The target is an RNA polymerase sigma-70 domain-containing protein from Pseudomonadota.

Target sequence: MTGGQSDPSELVEAENFAEDSMGRLHLALADLDDRSRDILERRWLLDNKSTLHELAAEYQVSAERIRQLEANALKKLRAAMVA

Starting binder sequence: NSAERASRDARLMALIAALSFVDRNPGMSEKMSIRLLRRLLKRAEKLPPMSDQAIYNESMKLVKALAAELAAEDEDEDEDEDEDD

Co-folded model of the target and the binder:
Amino acid sequence: MTGGQSDPSELVEAENFAEDSMGRLHLALADLDDRSRDILERRWLLDNKSTLHELAAEYQVSAERIRQLEANALKKLRAAMVA
Amino acid sequence: NSAERASRDARLMALIAALSFVDRNPGMSEKMSIRLLRRLLKRAEKLPPMSDQAIYNESMKLVKALAAELAAEDEDEDEDEDEDD
């Protein structure tokens, strides 16, 4: 057990991680295509979430397609956060 | 408008926590990851106003608890596939 034990320095690192991660997330969102970003925002990030059916009707695709786009966008965000 | 920005930041922090958790748990299915994220965001929107770090810390606690709940409640998770309309 060397340095890096759970202590105040770990809490400070967690705060810096959150700030750095926020910047990475914004960049990753900006890198998504407009449809994928719109789906994520309207499904997860806005106060008034849209249903799969609402988005499917708007984009004229199946609800399953919206789910696929949602999943693919999530995968891209995960990859961007690691890189 | 400040309240809306704070709510968006809270959801972004919760999203970051969920992505970090999923990345550490590669055996979790994509379907389970999306269900986890949706439930976490519902909980995070009910959090009182707090700093970004506090939201992240609470979100990490919530995501661990929700992952355990989902693993124990396999049957109930099928209903979310039809929507939260």

All structures and binding effects described here are computed predictions, and none has been measured experimentally.

The first variant combines R11M and L15Y in binder helix 1. Arg11 forms a salt bridge with target Asp47 and lies against target Leu45, hydrogen bonding to its backbone, while Leu15 touches target Leu25. Predicted affinity falls sharply, and the model cannot place the binder reliably. Lost polar contacts or crowding by the tyrosine could be responsible, and neither mutation is kept.

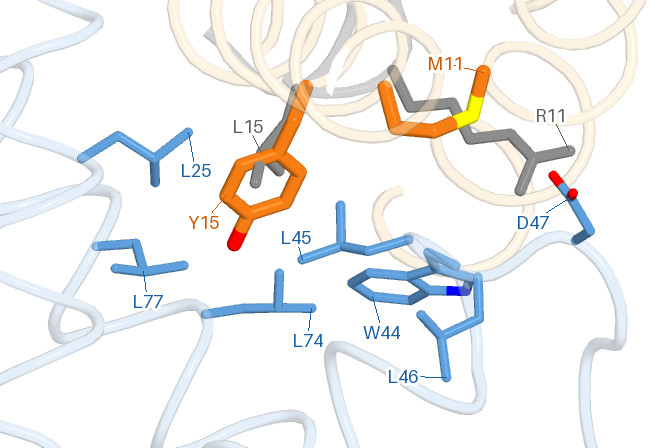
L15Y and R11M near target Leu25, Trp44, Leu45 and Asp47, with old side chains gray, new ones orange and target residues blue. Throughout, dashed lines are the polar contacts of just the one model drawn; the discussion ignores those that don't recur across predictions.

R11L replaces the same arginine, this time alongside E83H in the binder's acidic tail, where Glu83 pairs with target Arg43 and touches Leu52. Predicted binding is essentially unchanged from the start. Leu11 still meets target Leu45, while His83 finds no lasting partner. The arginine's polar contacts therefore look dispensable, which casts suspicion on Tyr15 in the previous variant.

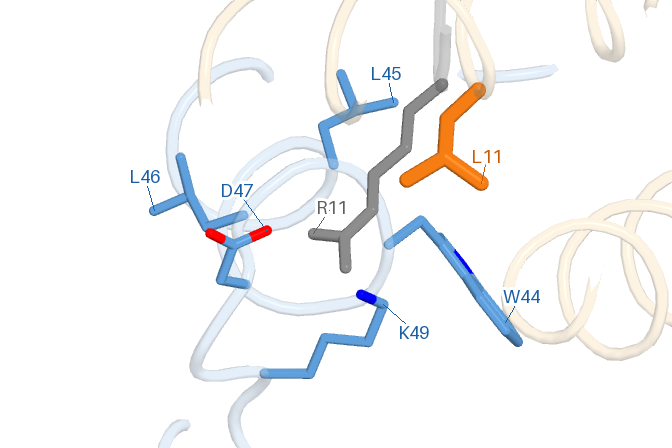
R11L beside target Trp44, Leu45, Asp47 and Lys49.

Again from the starting design, L15W and Y56W enlarge two binder residues that rest on target Leu25 and Phe17, respectively. This variant is far less likely to bind, by the model, and has no dependable docked arrangement. Both variants with an aromatic at binder position 15 fare badly, suggesting limited room there, although neither isolates that mutation.

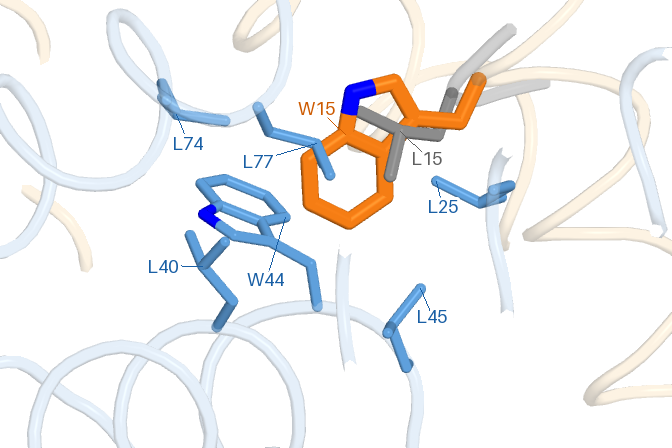
L15W among target Leu25, Leu40, Trp44, Leu45, Leu74 and Leu77.

E4Q and E81G remove two binder charges: Glu4 grazes target Asp47, and Glu81 in the tail has no regular partner. The predicted effect is neutral, so the starting design stays. Neither new residue holds a contact, as one might expect of peripheral positions.

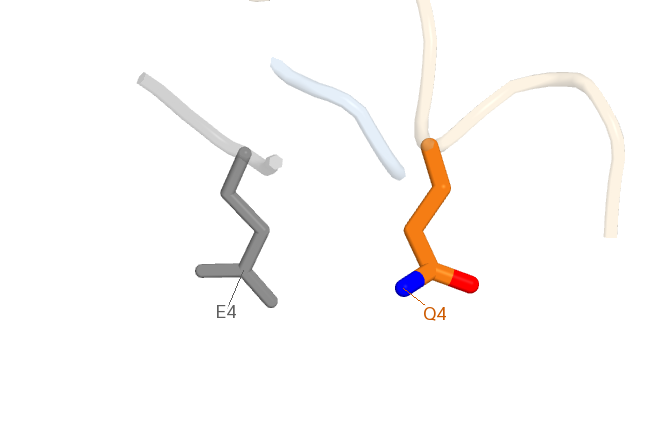
E4Q, with the old binder overlaid on the new pose and no target residue near enough to draw.

Next, E4M is paired with L41Y in binder helix 2, where Leu41 sits against target Trp44. Predicted binding is reduced, and the pair is dropped. Tyr41 reaches target Arg43, Trp44 and Lys49 and hydrogen bonds to the Arg43 backbone, while Met4 stays free. These added contacts do not explain the loss; a side chain that touches more need not fit better.

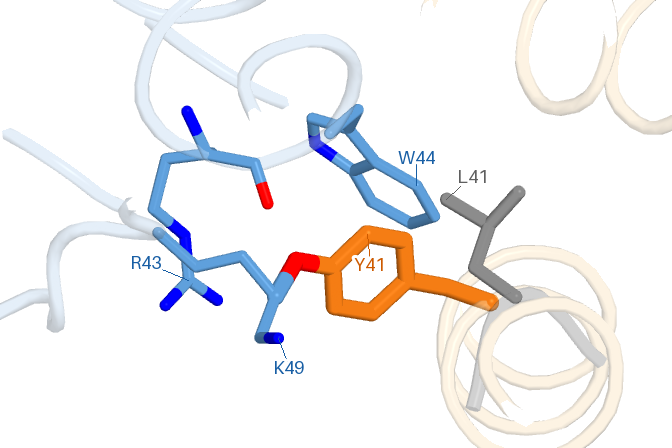
L41Y beside target Arg43, Trp44 and Lys49.

L41I changes that leucine again, together with S20Y at a helix 1 serine that has no stable contact with the target. Predicted affinity rises, making this the best design so far. Tyr20 lies against target Phe17 and Met81, Ile41 keeps the contact with target Trp44, and binder Asp23 now meets target Arg78. Covering more hydrophobic surface with the ring is a plausible reason, though the isoleucine may contribute. Both mutations are carried forward.

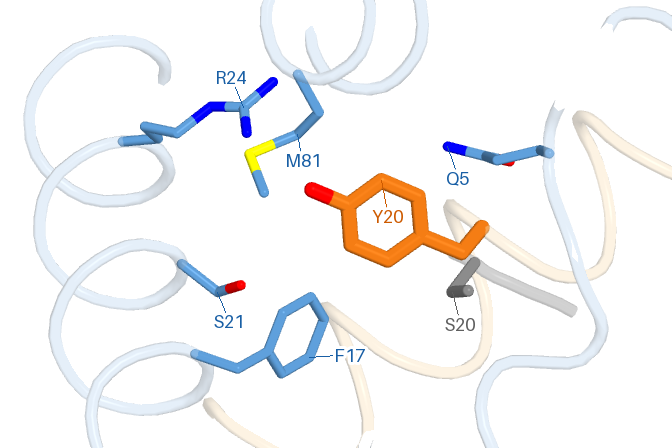
S20Y near target Phe17, Ser21, Arg24 and Met81.

On this background, S7D alters a binder serine at the fringe of target Asp47, and K64R alters a helix 3 lysine with no persistent contact. Predicted affinity holds about level, and neither is retained. Arg64 remains unengaged, while Asp7 puts a negative charge near target Asp47 at no evident cost, perhaps because solvent screens it.

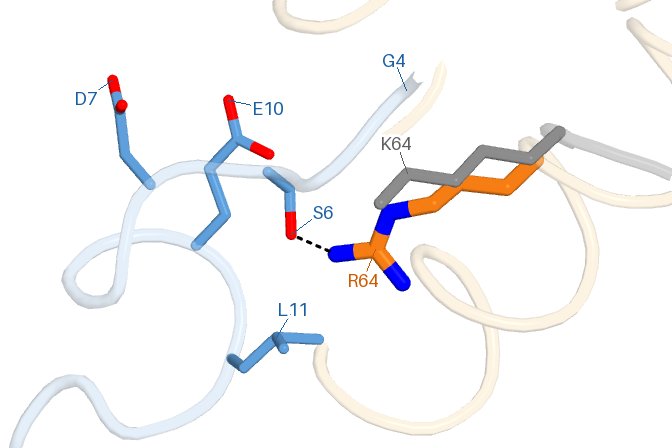
K64R with target Ser6, Asp7, Glu10 and Leu11.

R24E and L37E introduce two glutamates. Binder Arg24 only brushes target Asp7, whereas Leu37 in helix 2 contacts target Trp44 and Leu74. The variant is about as likely to bind, by the model, as the best design so far. Glu24 has no settled partner, and Glu37 keeps target Trp44 but loses Leu74. Its methylenes may still cover the ring while the carboxylate stays exposed.

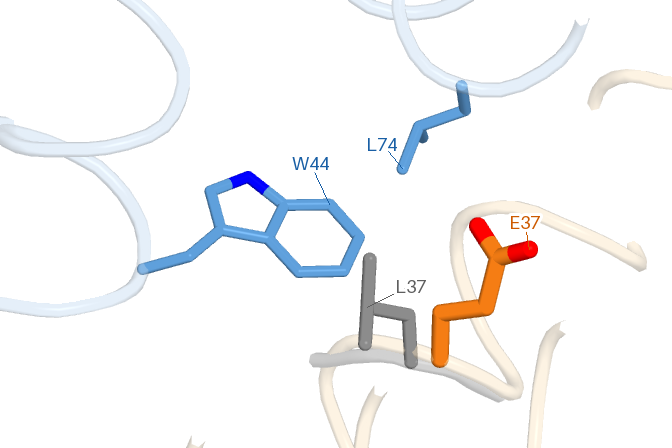
L37E next to target Trp44 and Leu74.

L37F alone puts an aromatic ring in place of that same leucine. Predicted binding is again unchanged, and the leucine stays. Phe37 touches both target Trp44 and Leu74, so this position seems to accept quite different side chains without rewarding extra bulk.

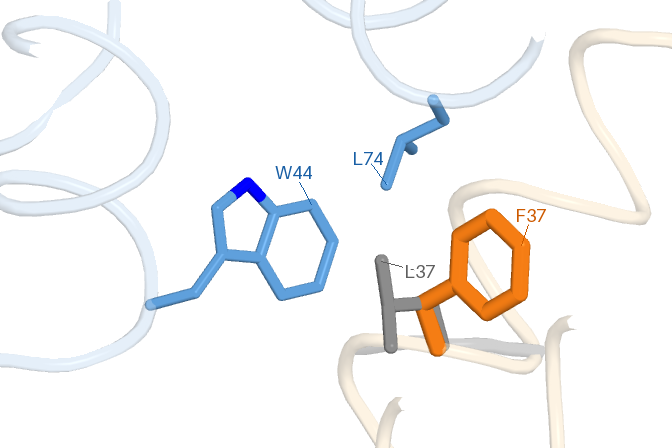
L37F next to target Trp44 and Leu74.

The next variant carries D23P and E45Q. Binder Asp23 rests against target Arg78 and Val82, and Glu45 in helix 2 forms a salt bridge with target Lys49. The predicted effect is negative, so both are set aside. Pro23 retains only the Arg78 contact, and Gln45 scarcely reaches the lysine. Proline may distort helix 1, and the neutral amide cannot replace an ion pair; either could account for the result.

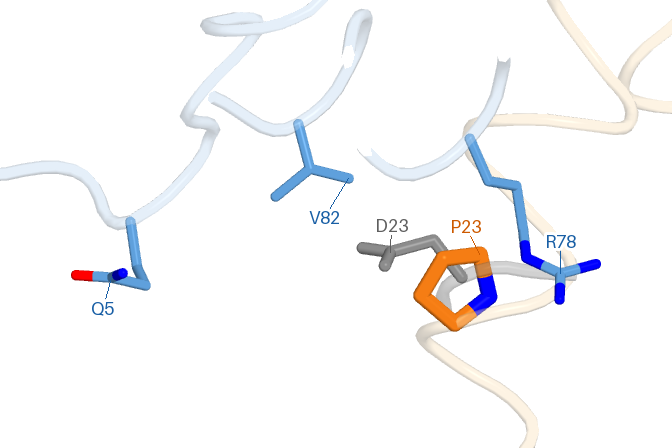
D23P near target Gln5, Arg78 and Val82.

S7R and V22T lie toward opposite ends of binder helix 1, where Ser7 skims target Asp47 and Val22 leans on target Arg78. Together they are expected to enhance affinity, and both join the best design so far. Arg7 makes a salt bridge with Asp47, while Thr22, similar in shape to valine, hydrogen bonds to Arg78. Each gives a charged target residue a complementary partner, but their contributions cannot be separated.

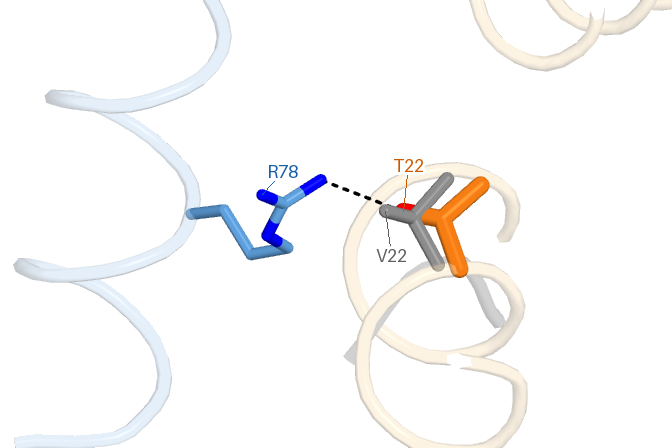
V22T beside target Arg78.

L12F and D82M come next. Binder Leu12 nestles among target Met22, Leu25 and Leu45, while Asp82 in the tail pairs with target Arg43 and touches Leu52. Predicted affinity falls, and the variant is discarded. Phe12 keeps the leucine's partners and adds target His26, but Met82 disengages, and binder Arg8 loses its salt bridge to target Glu41. The larger ring may shift helix 1, or the lost tail charge may matter.

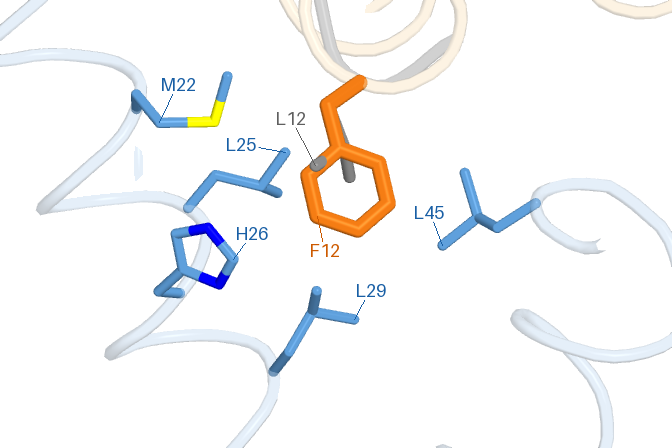
L12F among target Met22, Leu25, His26, Leu29 and Leu45.

R8S and R38V remove two binder arginines. Arg8 pairs with target Glu41 and touches Leu45; Arg38 lies on target Trp44, near the like charge of target Arg43. There is no appreciable change in predicted binding, and both arginines stay. Ser8 loses contact and Val38 hardly reaches the tryptophan, which binder Leu15 now touches. Either both arginines matter little, or relief of repulsion offsets the lost salt bridge.

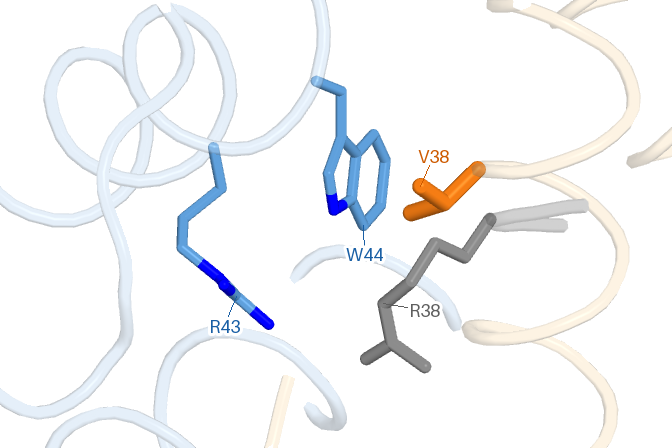
R38V beside target Arg43 and Trp44.

E45W, on its own, replaces the binder glutamate that pairs with target Lys49. This mutation is expected to reduce affinity and is not kept. Trp45 makes only glancing contact with the lysine, and binder Ile34 leaves target Trp44, although binder Arg38 gains a salt bridge with target Glu70. Taken with the E45Q variant, this suggests that the negative charge at position 45 is useful.

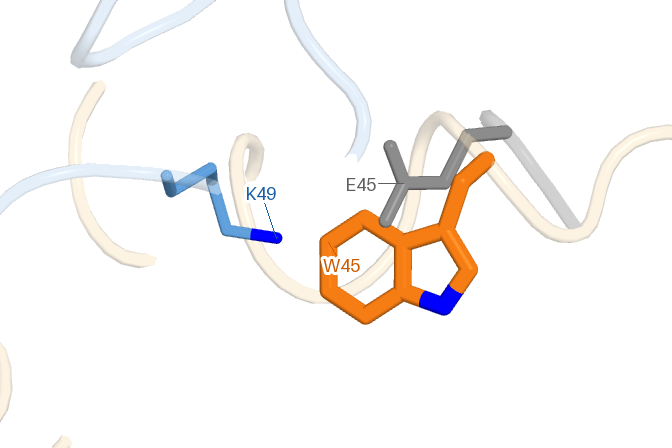
E45W beside target Lys49.

E30V and Q53N fall in binder helices 2 and 3. Glu30 touches target Ala71 and pairs with Lys75, while Gln53 contacts target Ala18 and hydrogen bonds to its backbone. The predicted effect is negligible, leaving the best design so far in place. Val30 keeps both neighbours without the salt bridge, and Asn53 bonds to the backbone of target Ala14 instead, so these substitute contacts may be enough.

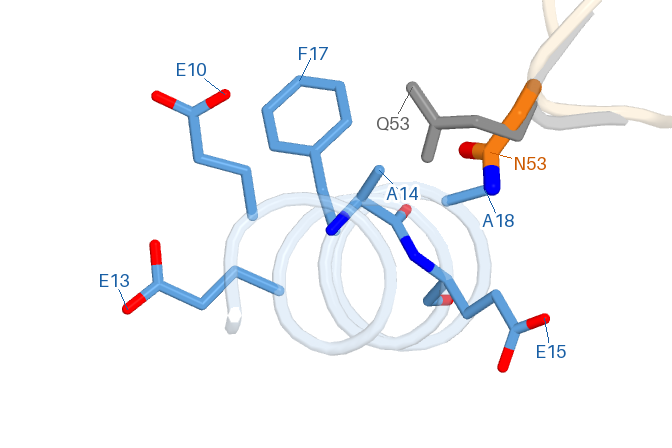
Q53N near target Ala14, Glu15, Phe17 and Ala18.

A18Y enlarges an alanine in binder helix 1 that makes no consistent contact with the target. Predicted binding is improved, and the mutation is kept. Tyr18 only grazes target Leu74 and Arg78, while binder Ile34 loses target Ala71 and binder Ile41 loses target Trp44. The gain belongs to this single mutation, but the contacts do not account for it.

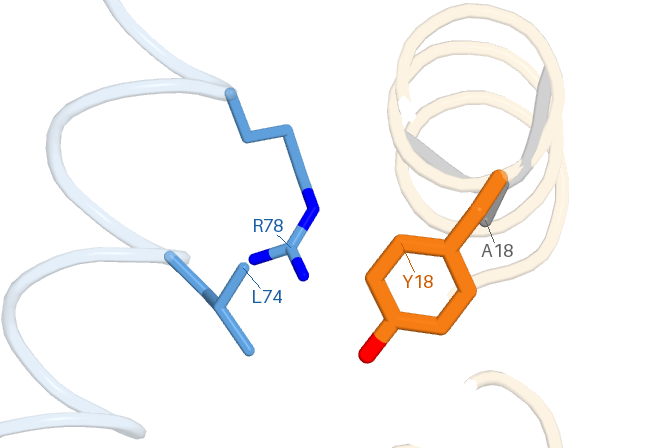
A18Y near target Leu74 and Arg78.

This last variant is the best overall, carrying S7R, A18Y, S20Y, V22T and L41I. By the model, it is far more likely to bind than the starting design, and its interface is predicted with confidence.

Final binder sequence: NSAERARRDARLMALIAYLYFTDRNPGMSEKMSIRLLRRLIKRAEKLPPMSDQAIYNESMKLVKALAAELAAEDEDEDEDEDEDD

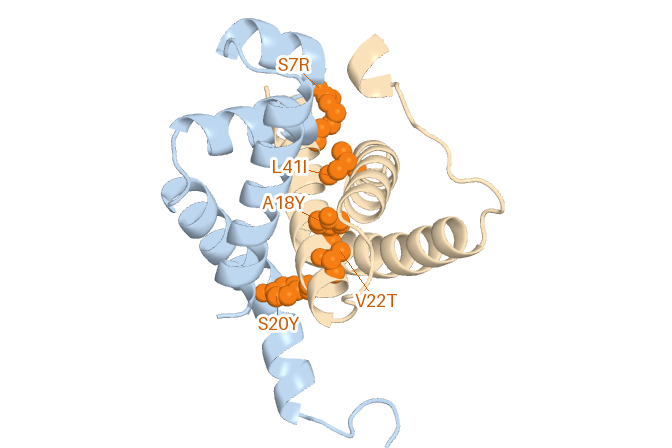
The final complex, with the target pale blue, the binder pale orange and side chains that differ from the start shown as orange spheres.

The predictions favor a binder whose helix 1 lays Leu12, Met13, Leu15, Ile16 and Leu19 across the target's hydrophobic surface around Met22, Leu25, Leu45 and Leu77. Binder Ile34 and Leu37 cover target Trp44, although position 37 is permissive, and binder Tyr56 meets target Phe17. Tyrosine is favored at binder position 18 and, in combination with Ile41, at position 20, where it reaches target Phe17 and Met81 and, in the final design, hydrogen bonds to target Arg24.

Around that core, the model favors complementary polar groups: binder Glu45 facing target Lys49 and, tested together, binder Arg7 facing target Asp47 and binder Thr22 facing target Arg78. The salt bridges from binder positions 8, 11 and 30 appear more negotiable. The predictions argue against giving up the acid at binder position 45 and, on the evidence of paired mutations only, against proline at 23 and aromatics at 12, 41 and especially 15.